Designing a nanobody against the ribonuclease P protein component

The target is the ribonuclease P protein component from an Actinomycetota bacterium.

Target sequence: MDVKILVFKGKQEIKFETLKKSSDFIKLNKEGKFIECGNFKLIILKSNQDIGRLRLGYIISKKIGKAVARNRIKRLIKEVFRNLEKENTVSYDILFIAKKSICNLSYPDLKNQITKSVQPILH

Starting nanobody, numbered sequentially along its chain: QVQLAESGGGLVQAGGSLRLSCAASGRLSDFVTLGWFRQAPGKERDFVAGIITEGSITYYADSVKGRFTITRDNYKNTLYLQMDSLKPEDTAVYYCKGRRYVSGSSSSYPVWGQGTLVTVSS

In silico complex, binder last:
């Protein structure tokens, strides 16, 4: 399964790509902060690159739910991460890993869980 | 309390193959990441291969890409490293690693195996 990536600078979604570089995963595994949130898992790495961009990779497999449900989760994740407060001089790499239980959450609860888990790390 | 135990190390000629096993005392799916690291004499422990358990995303250090294959068997709770086309530079103690969370916490911790020695002679 290829990991899809969205790149944000501020609130602008500036490109979409597939994460294939082993170096990205190696850095996340070695240096990333691992966060468990009950319905999803996160790996967050503050980048040494200095330009206020956020790279969001997400894993939302077919085992999570039907396509309609998965697409709504993708849209909510994009919207939450687009609107998080970010320092202009710091870049972040974030891997979002959905758990099967994520489909049982209301969208307000999921948004709140993501915000609570991520916002303190982004300052 | 989950433990990891490696096996399958040994002496092999350059160009040969070995398969390492890492048996977990619990479910592999409880880890966020699983992987193999190695430490050659006098060197720091280096990454070899890893897997993100959700979606089974595998990734490799450049030095082993195309030669080594990480796999897992969730029924046997065992992680594998197939090592082909071995070189003397692959000589090291190989460690299995898993990373899991404390439930309800932002904390995580690694679980390491004891290591298994691989010696590749020219």
């Amino acid at each position: 399964m290829d990991v899809k990536i969205l790149v944000f600078k501020g609130k602008q979604e500036i490109k979409f790509e597939t994460l294939k570089k082993s170096s990205d995963f190696i850095k996340l595994n070695k240096e990333g902060k691992f966060i468990e949130c009950g319905n999803f898992k996160l790996i967050i790495l503050k980048s040494n690159q200095d330009i206020g961009r956020l790279r969001l990779g997400y894993i939302i497999s077919k085992k999570i739910g039907k396509a309609v449900a998965r697409n709504r989760i993708k849209r909510l994740i994009k919207e939450v991460f687009r609107n998080l407060e970010k320092e202009n001089t710091v870049s972040y790499d974030i891997l979002f890993i959905a758990k099967k239980s994520i489909c049982n959450l209301s969208y307000p609860d999921l948004k709140n869980q993501i915000t609570k888990s991520v916002q303190p790390i982004l300052h | 309390q989950v433990q990891l135990a490696e096996s399958g190390g040994g002496l092999v000629q350059a160009g040969g193959s070995l398969r390492l096993s890492c048996a977990a005392s619990g479910r592999l799916s409880d880890f966020v990441t699983l992987g193999w690291f190695r430490q050659a004499p006098g060197k720091e422990r280096d990454f070899v291969a890893g897997i993100i358990t959700e979606g089974s995303i595998t990734y490799y250090a450049d030095s082993v890409k195309g030669r080594f294959t990480i796999t897992r068997d969730n029924y046997k709770n065992t992680l594998y490293l197939q090592m082909d086309s071995l070189k003397p530079e692959d000589t090291a103690v190989y460690y299995c690693k898993g990373r899991r969370y404390v439930s309800g916490s932002s904390s995580s911790y690694p679980v390491w195996g004891q290591g298994t020695l691989v010696t590749v002679s020219s």

All structures and outcomes here come from computation, and none has been measured by experiment.

1. The first candidate changes the binder's T to Y at position 33 in CDR1 and E to Y at position 54 in CDR2. The starting design cannot be placed reliably on the target, so neither old residue has known contacts. Is this candidate predicted to bind worse than the start? Result: Yes, it is worse. Its placement is also uncertain, and contacts cannot explain the loss.

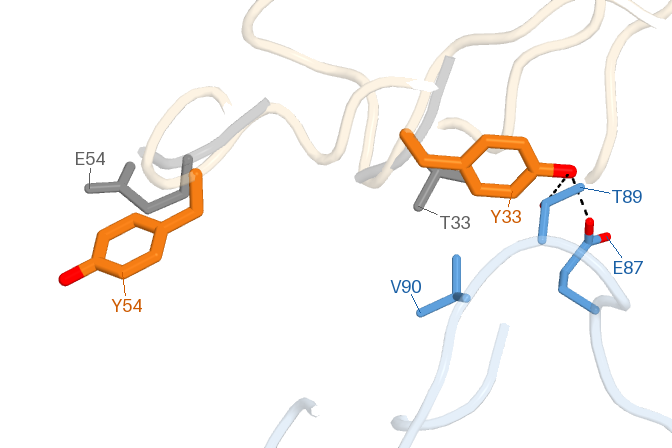
T to Y at 33 and E to Y at 54, with the old binder overlaid on the new pose, old side chains in gray, new ones in orange and target E87, T89 and V90 in blue. The close-ups each come from a single predicted structure, whose polar contacts are dashed; some don't hold up in repeat predictions, and the text doesn't count them.

2. Back on the starting design, take V to S at position 32 in CDR1 and I to P at position 57 in CDR2, both without known partners. How does the pair alter the modelled interaction? Result: It is diminished. No dependable complex emerges, and this candidate alone cannot tell us which mutation is responsible.

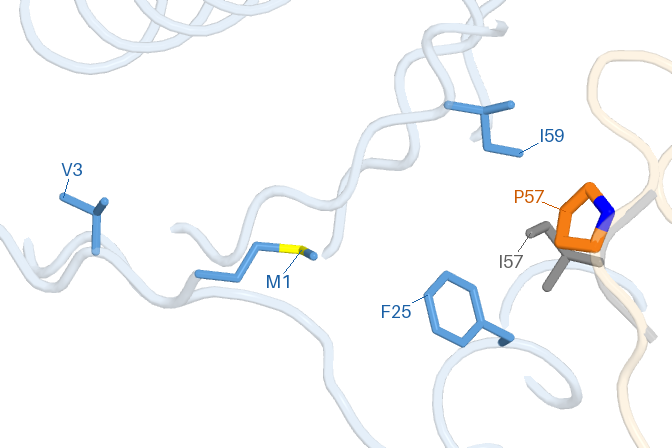
I to P at 57, with target M1, V3, F25 and I59.

3. Consider Y to H at position 59 in CDR2, where the tyrosine's contacts are likewise unknown. Weaker or stronger than the start? Result: Weaker, by prediction. Histidine is smaller and more polar, but with the binder still unplaced the cause remains open.

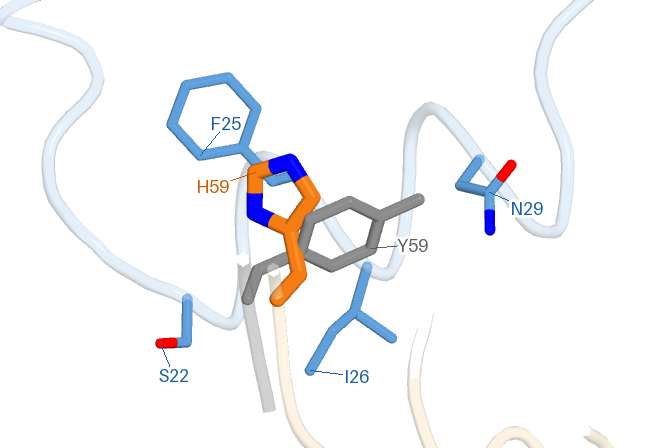
Y to H at 59, with target S22, F25, I26 and N29.

4. In CDR3, S to Y at position 105 puts a large ring in place of a serine with no established contacts. Does it undermine the starting design? Result: Yes, predicted binding suffers. The modelled complex is too uncertain to suggest why, and the start remains the best design so far.

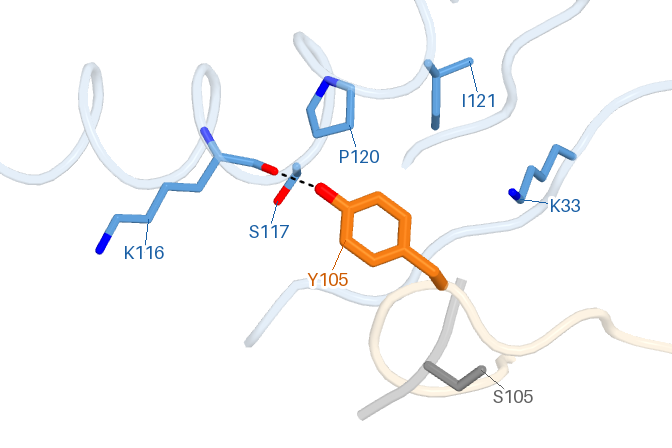
S to Y at 105, with the old binder overlaid on the new pose beside target K33, K116, S117, P120 and I121.

5. Now take I to P at position 57 alone, again with no known partner for the isoleucine. Does predicted binding survive intact? Result: Yes, and it improves, so P57 is carried forward. The binder now has a credible placement, with P57 just grazing target M1 and I59. So little contact suggests that proline helps by shaping CDR2. It also points to serine at 32 as the liability in candidate 2.

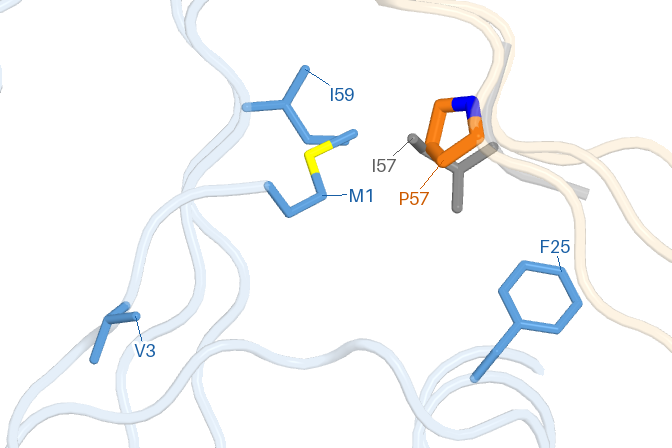
I to P at 57, with target M1, V3, F25 and I59.

6. This candidate combines T to R at position 33 with I to V at position 52 in CDR2. Binder T33 rests against target F25, N29 and F34 and hydrogen-bonds to N29, while binder I52 meets target F25 and I59. Is it predicted to bind worse than the best design so far? Result: Yes, far worse. The reliable placement is gone. Arginine may crowd a snug site, or valine may leave a gap, but the effects cannot be separated.

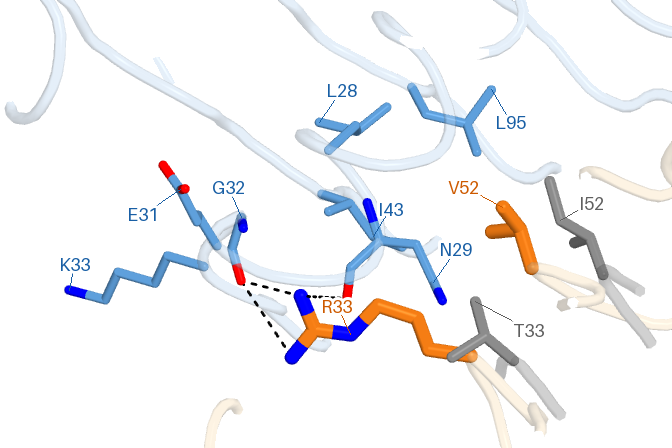
T to R at 33 and I to V at 52, with target L28, N29, E31, G32, K33, I43 and L95.

7. The binder's L34, in CDR1, only brushes target F25. What does L to F at position 34 do to the interaction? Result: It is greatly diminished in the prediction, and the binder's position becomes uncertain. This residue usually faces a nanobody's core, so a bulkier ring may distort the loop that carries binder V32 and T33.

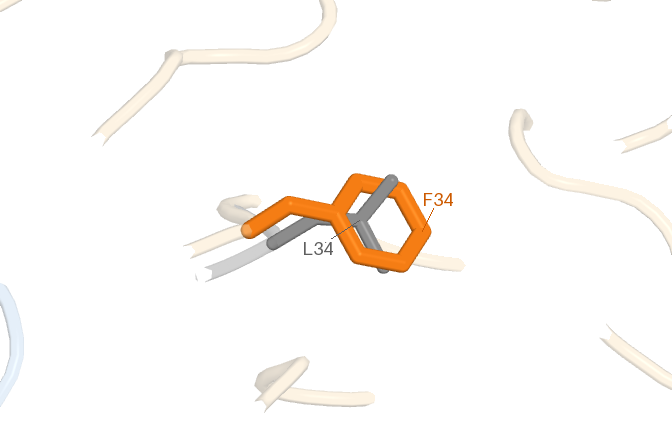
L to F at 34, with no target residue near enough to draw.

8. Pair T to Y at position 33 with S to R at position 106 in CDR3. The threonine contacts target F25, N29 and F34, and the serine skims target K33 through E36. Weaker or stronger? Result: Much weaker, as computed, with no trustworthy arrangement of the complex. Every candidate with a large residue at 33 has lost ground, which suggests limited room, although each carries a second mutation.

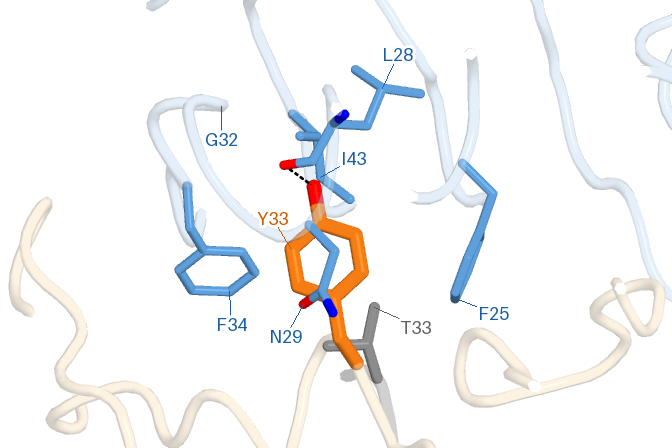
T to Y at 33, with target F25, L28, N29, G32, F34 and I43.

9. In CDR3, binder R99 lies against target N29 and F34. Does R to W at position 99 undermine what the best design so far does well? Result: Yes, modelled binding declines. Tryptophan still meets target F34 and hydrogen-bonds to both the side chain and backbone of N29. However, binder T33 loses its packing against target N29, and binder Y101 against target F34. The broad ring probably makes its contacts at its neighbours' expense.

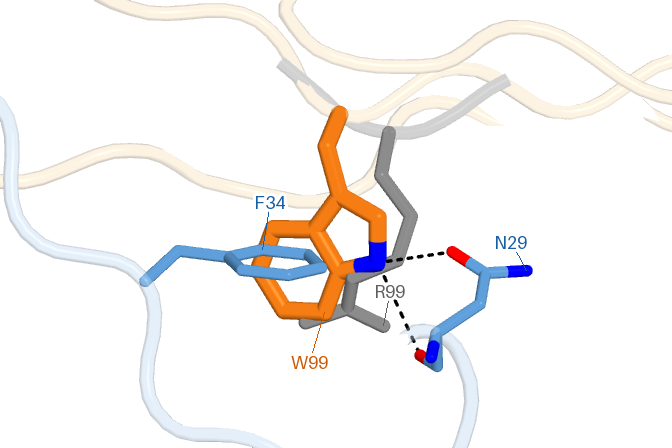
R to W at 99, with target N29 and F34.

10. Binder Y59 leans on S22 and F25 in a target helix. Does binding survive Y to R at position 59 intact? Result: No, it is predicted to weaken sharply, and the binder can no longer be placed with confidence. A likely reason is that arginine removes a ring from beside target F25 while bringing positive charge near target K20 and K21.

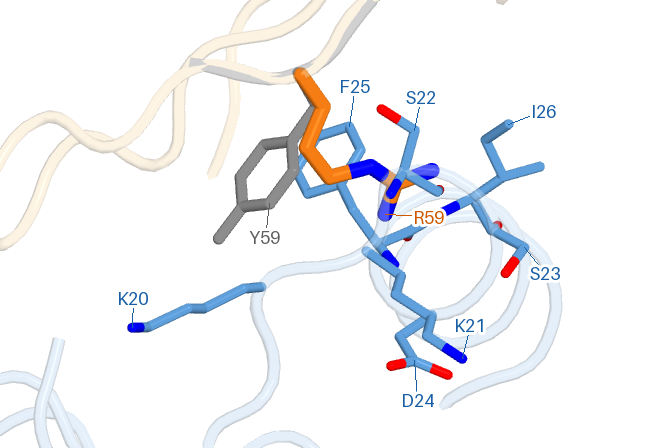
Y to R at 59, with the variant overlaid on the earlier design's pose beside target K20 through I26.

11. Binder V32 sits against target F34. Is the candidate with V to L at position 32 a worse binder than the best design so far? Result: Yes, it is predicted to be worse, and its placement is doubtful. Leucine is also hydrophobic, so shape may matter here. Together with the earlier serine, it suggests a preference for a compact, nonpolar side chain.

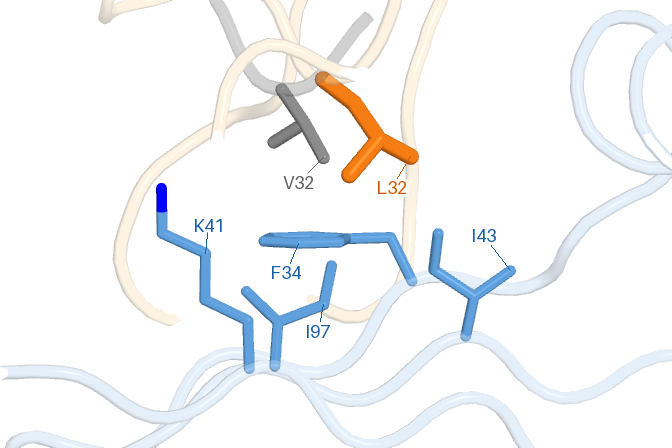
V to L at 32, with target F34, K41, I43 and I97.

12. Take Y to F at position 59 with P to E at position 110 in CDR3. The tyrosine contacts target S22 and F25, while the proline has no lasting partner. How is the modelled interaction altered? Result: It is enhanced, and both mutations are kept. F59 nestles against target L19 and F25, and E110 makes no steady contact. Binder F47 gains contact with target S22, while binder Y60 loses its backbone hydrogen bond to that serine and binder T33 loses contact with target F34. A ring without a hydroxyl plausibly suits this nonpolar patch, and glutamate may complement a lysine-rich target, but neither mutation is tested alone.

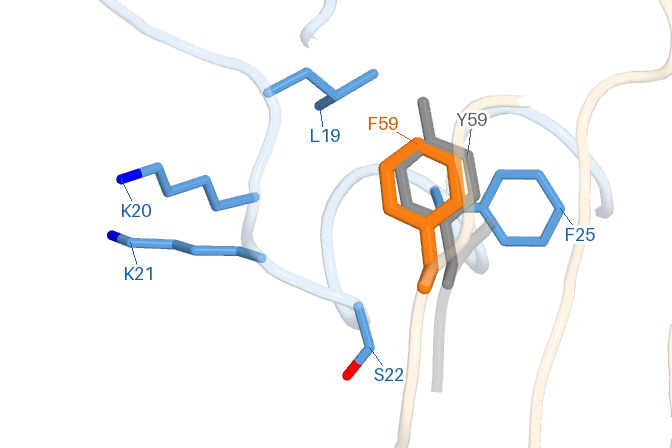
Y to F at 59, with target L19, K20, K21, S22 and F25.

13. Next come R to L at position 99 and Y to K at position 101. Binder R99 touches target F34 and now hydrogen-bonds to the backbone of target N29. Binder Y101 spans target F34, I35, E36 and K41 and hydrogen-bonds to the backbone of target L42. Weaker or stronger? Result: Far weaker in the prediction, with no convincing placement. Leucine cannot supply arginine's hydrogen bond, and lysine may be repelled by target K41, so either could contribute.

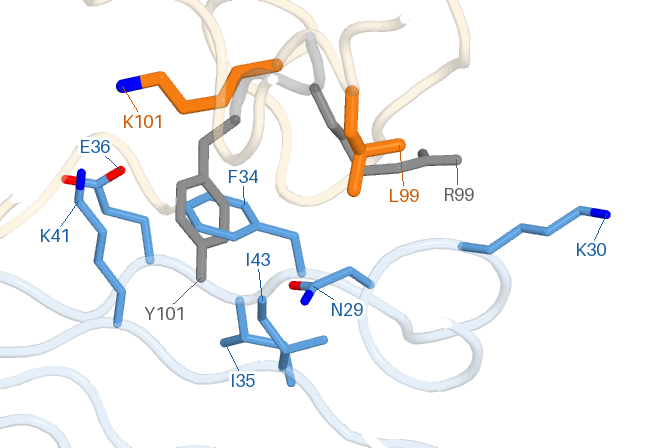
R to L at 99 and Y to K at 101, with target N29, K30, F34, I35, E36, K41 and I43.

14. Y to I at position 101 replaces that same tyrosine, which lies across target F34, I35, E36 and K41 and bonds to the L42 backbone. Does this undermine the best design so far? Result: No, it builds on it, with better predicted binding, and I101 is adopted. Isoleucine keeps the same packing partners without the hydrogen bond. Binder Y60 regains its backbone bond to target S22, while binder F47 loses contact there. The site seems to value nonpolar packing more than the tyrosine's bond.

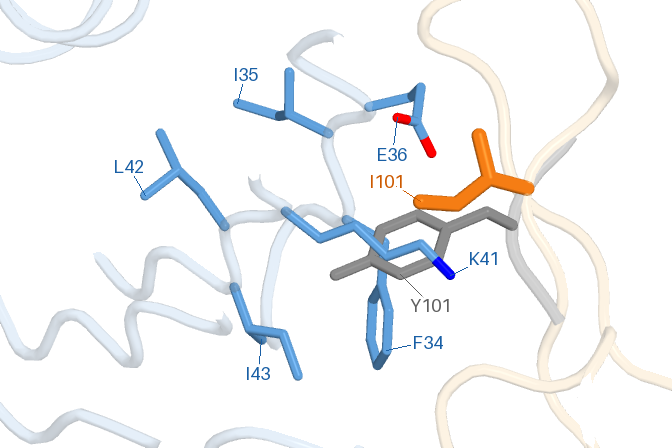
Y to I at 101, with target F34, I35, E36, K41, L42 and I43.

15. Consider R to L at position 99 by itself, where arginine still touches target F34 and bonds to the backbone of target N29. Does binding come through intact? Result: No, it is computed to weaken greatly. Leucine contacts both residues but forms no hydrogen bond, and binder I101 loses touch with target K41. The backbone bond probably matters, which fits the smaller loss with tryptophan, a residue that could still make it.

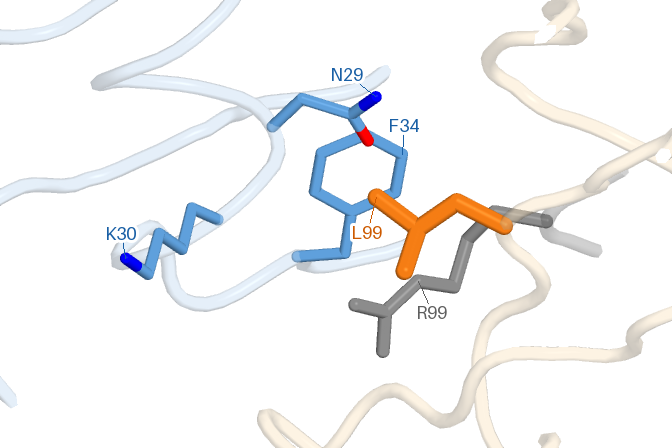
R to L at 99, with target N29, K30 and F34.

16. This candidate has I to V at position 101 and S to V at position 107, both in CDR3. The isoleucine contacts target F34, I35, E36 and K41, and the serine has no consistent partner. Is it worse at binding than the best design so far? Result: No, it is predicted to be better, and both mutations are carried forward. V101 keeps all those partners except K41, V107 lightly touches target F34, and binder E54 gains a salt bridge to target K63. The binder may settle slightly differently, though neither valine can take the credit alone.

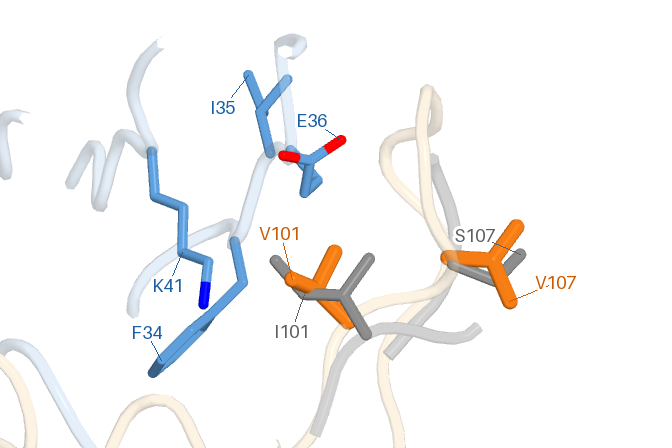
I to V at 101 and S to V at 107, with target F34, I35, E36 and K41.

17. Now take V to D at position 32 and G to S at position 104 in CDR3. The valine rests on target F34 and K41, and the glycine's backbone hydrogen-bonds to target E36. How does the interaction change? Result: It is greatly diminished in the model. D32 keeps both contacts and adds a salt bridge to target K41, and binder R99 gains a bond to the backbone of target G32. Yet S104 only grazes target E36, and binder S105 also loses its backbone bond to that residue. Burying a charge, disturbing a glycine turn, or both may outweigh the gains.

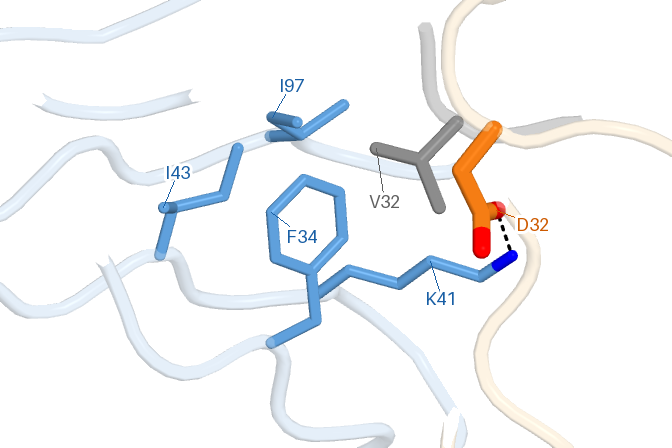
V to D at 32, with target F34, K41, I43 and I97.

18. Binder I51, in CDR2, makes only glancing contact with target F25. Weaker or stronger: the binder with I to Y at position 51? Result: Neither, as predicted binding is about the same, and the mutation is not kept. Tyrosine likewise just brushes target F25, although binder P57 now sits more closely against target I59. This position probably contributes little directly.

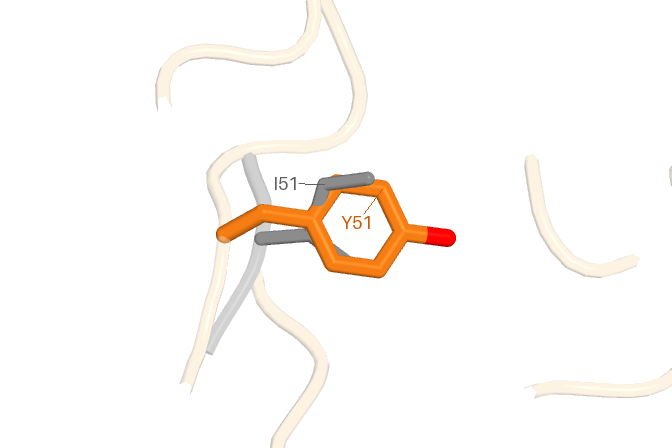
I to Y at 51, with no target residue near enough to draw.

The best design overall is candidate 16, which has a confidently modelled interface and is predicted to bind far better than the start. It carries I to P at position 57, Y to F at 59, Y to V at 101, S to V at 107 and P to E at 110.

Final sequence: QVQLAESGGGLVQAGGSLRLSCAASGRLSDFVTLGWFRQAPGKERDFVAGIITEGSPTFYADSVKGRFTITRDNYKNTLYLQMDSLKPEDTAVYYCKGRRVVSGSSVSYEVWGQGTLVTVSS

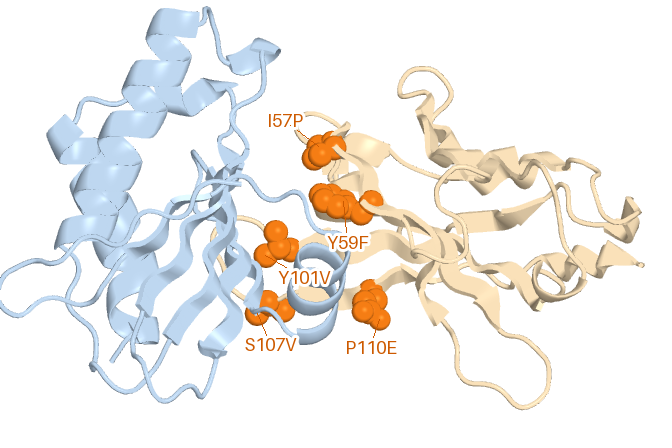
The whole final complex, with the target in pale blue, the binder in pale orange and side chains that differ from the start as orange spheres.

What, then, does this target want? The predictions favor nonpolar cover for two target phenylalanines, with binder T33, F47, I52 and F59 around F25, and binder V32, R99, V101 and S108 around F34. On the binder, they favor proline at 57, a nonpolar ring at 59, valine at 32 and a branched aliphatic residue at 101. Polar links complete the modelled interface: binder T33 and R99 to target N29, binder E54 to target S61 and K63, the binder Y60 backbone to target S22, and the backbones of binder G104 and S105 to target E36.

The predictions argue against leucine at binder position 32, phenylalanine at 34, histidine or arginine at 59, and leucine or tryptophan at 99. Less certainly, because these mutations come in pairs, they disfavor polar residues at 32, bulk at 33, lysine at 101 and the loss of glycine at 104. An extra hydrogen bond or salt bridge is not expected to help if it costs the contacts around it.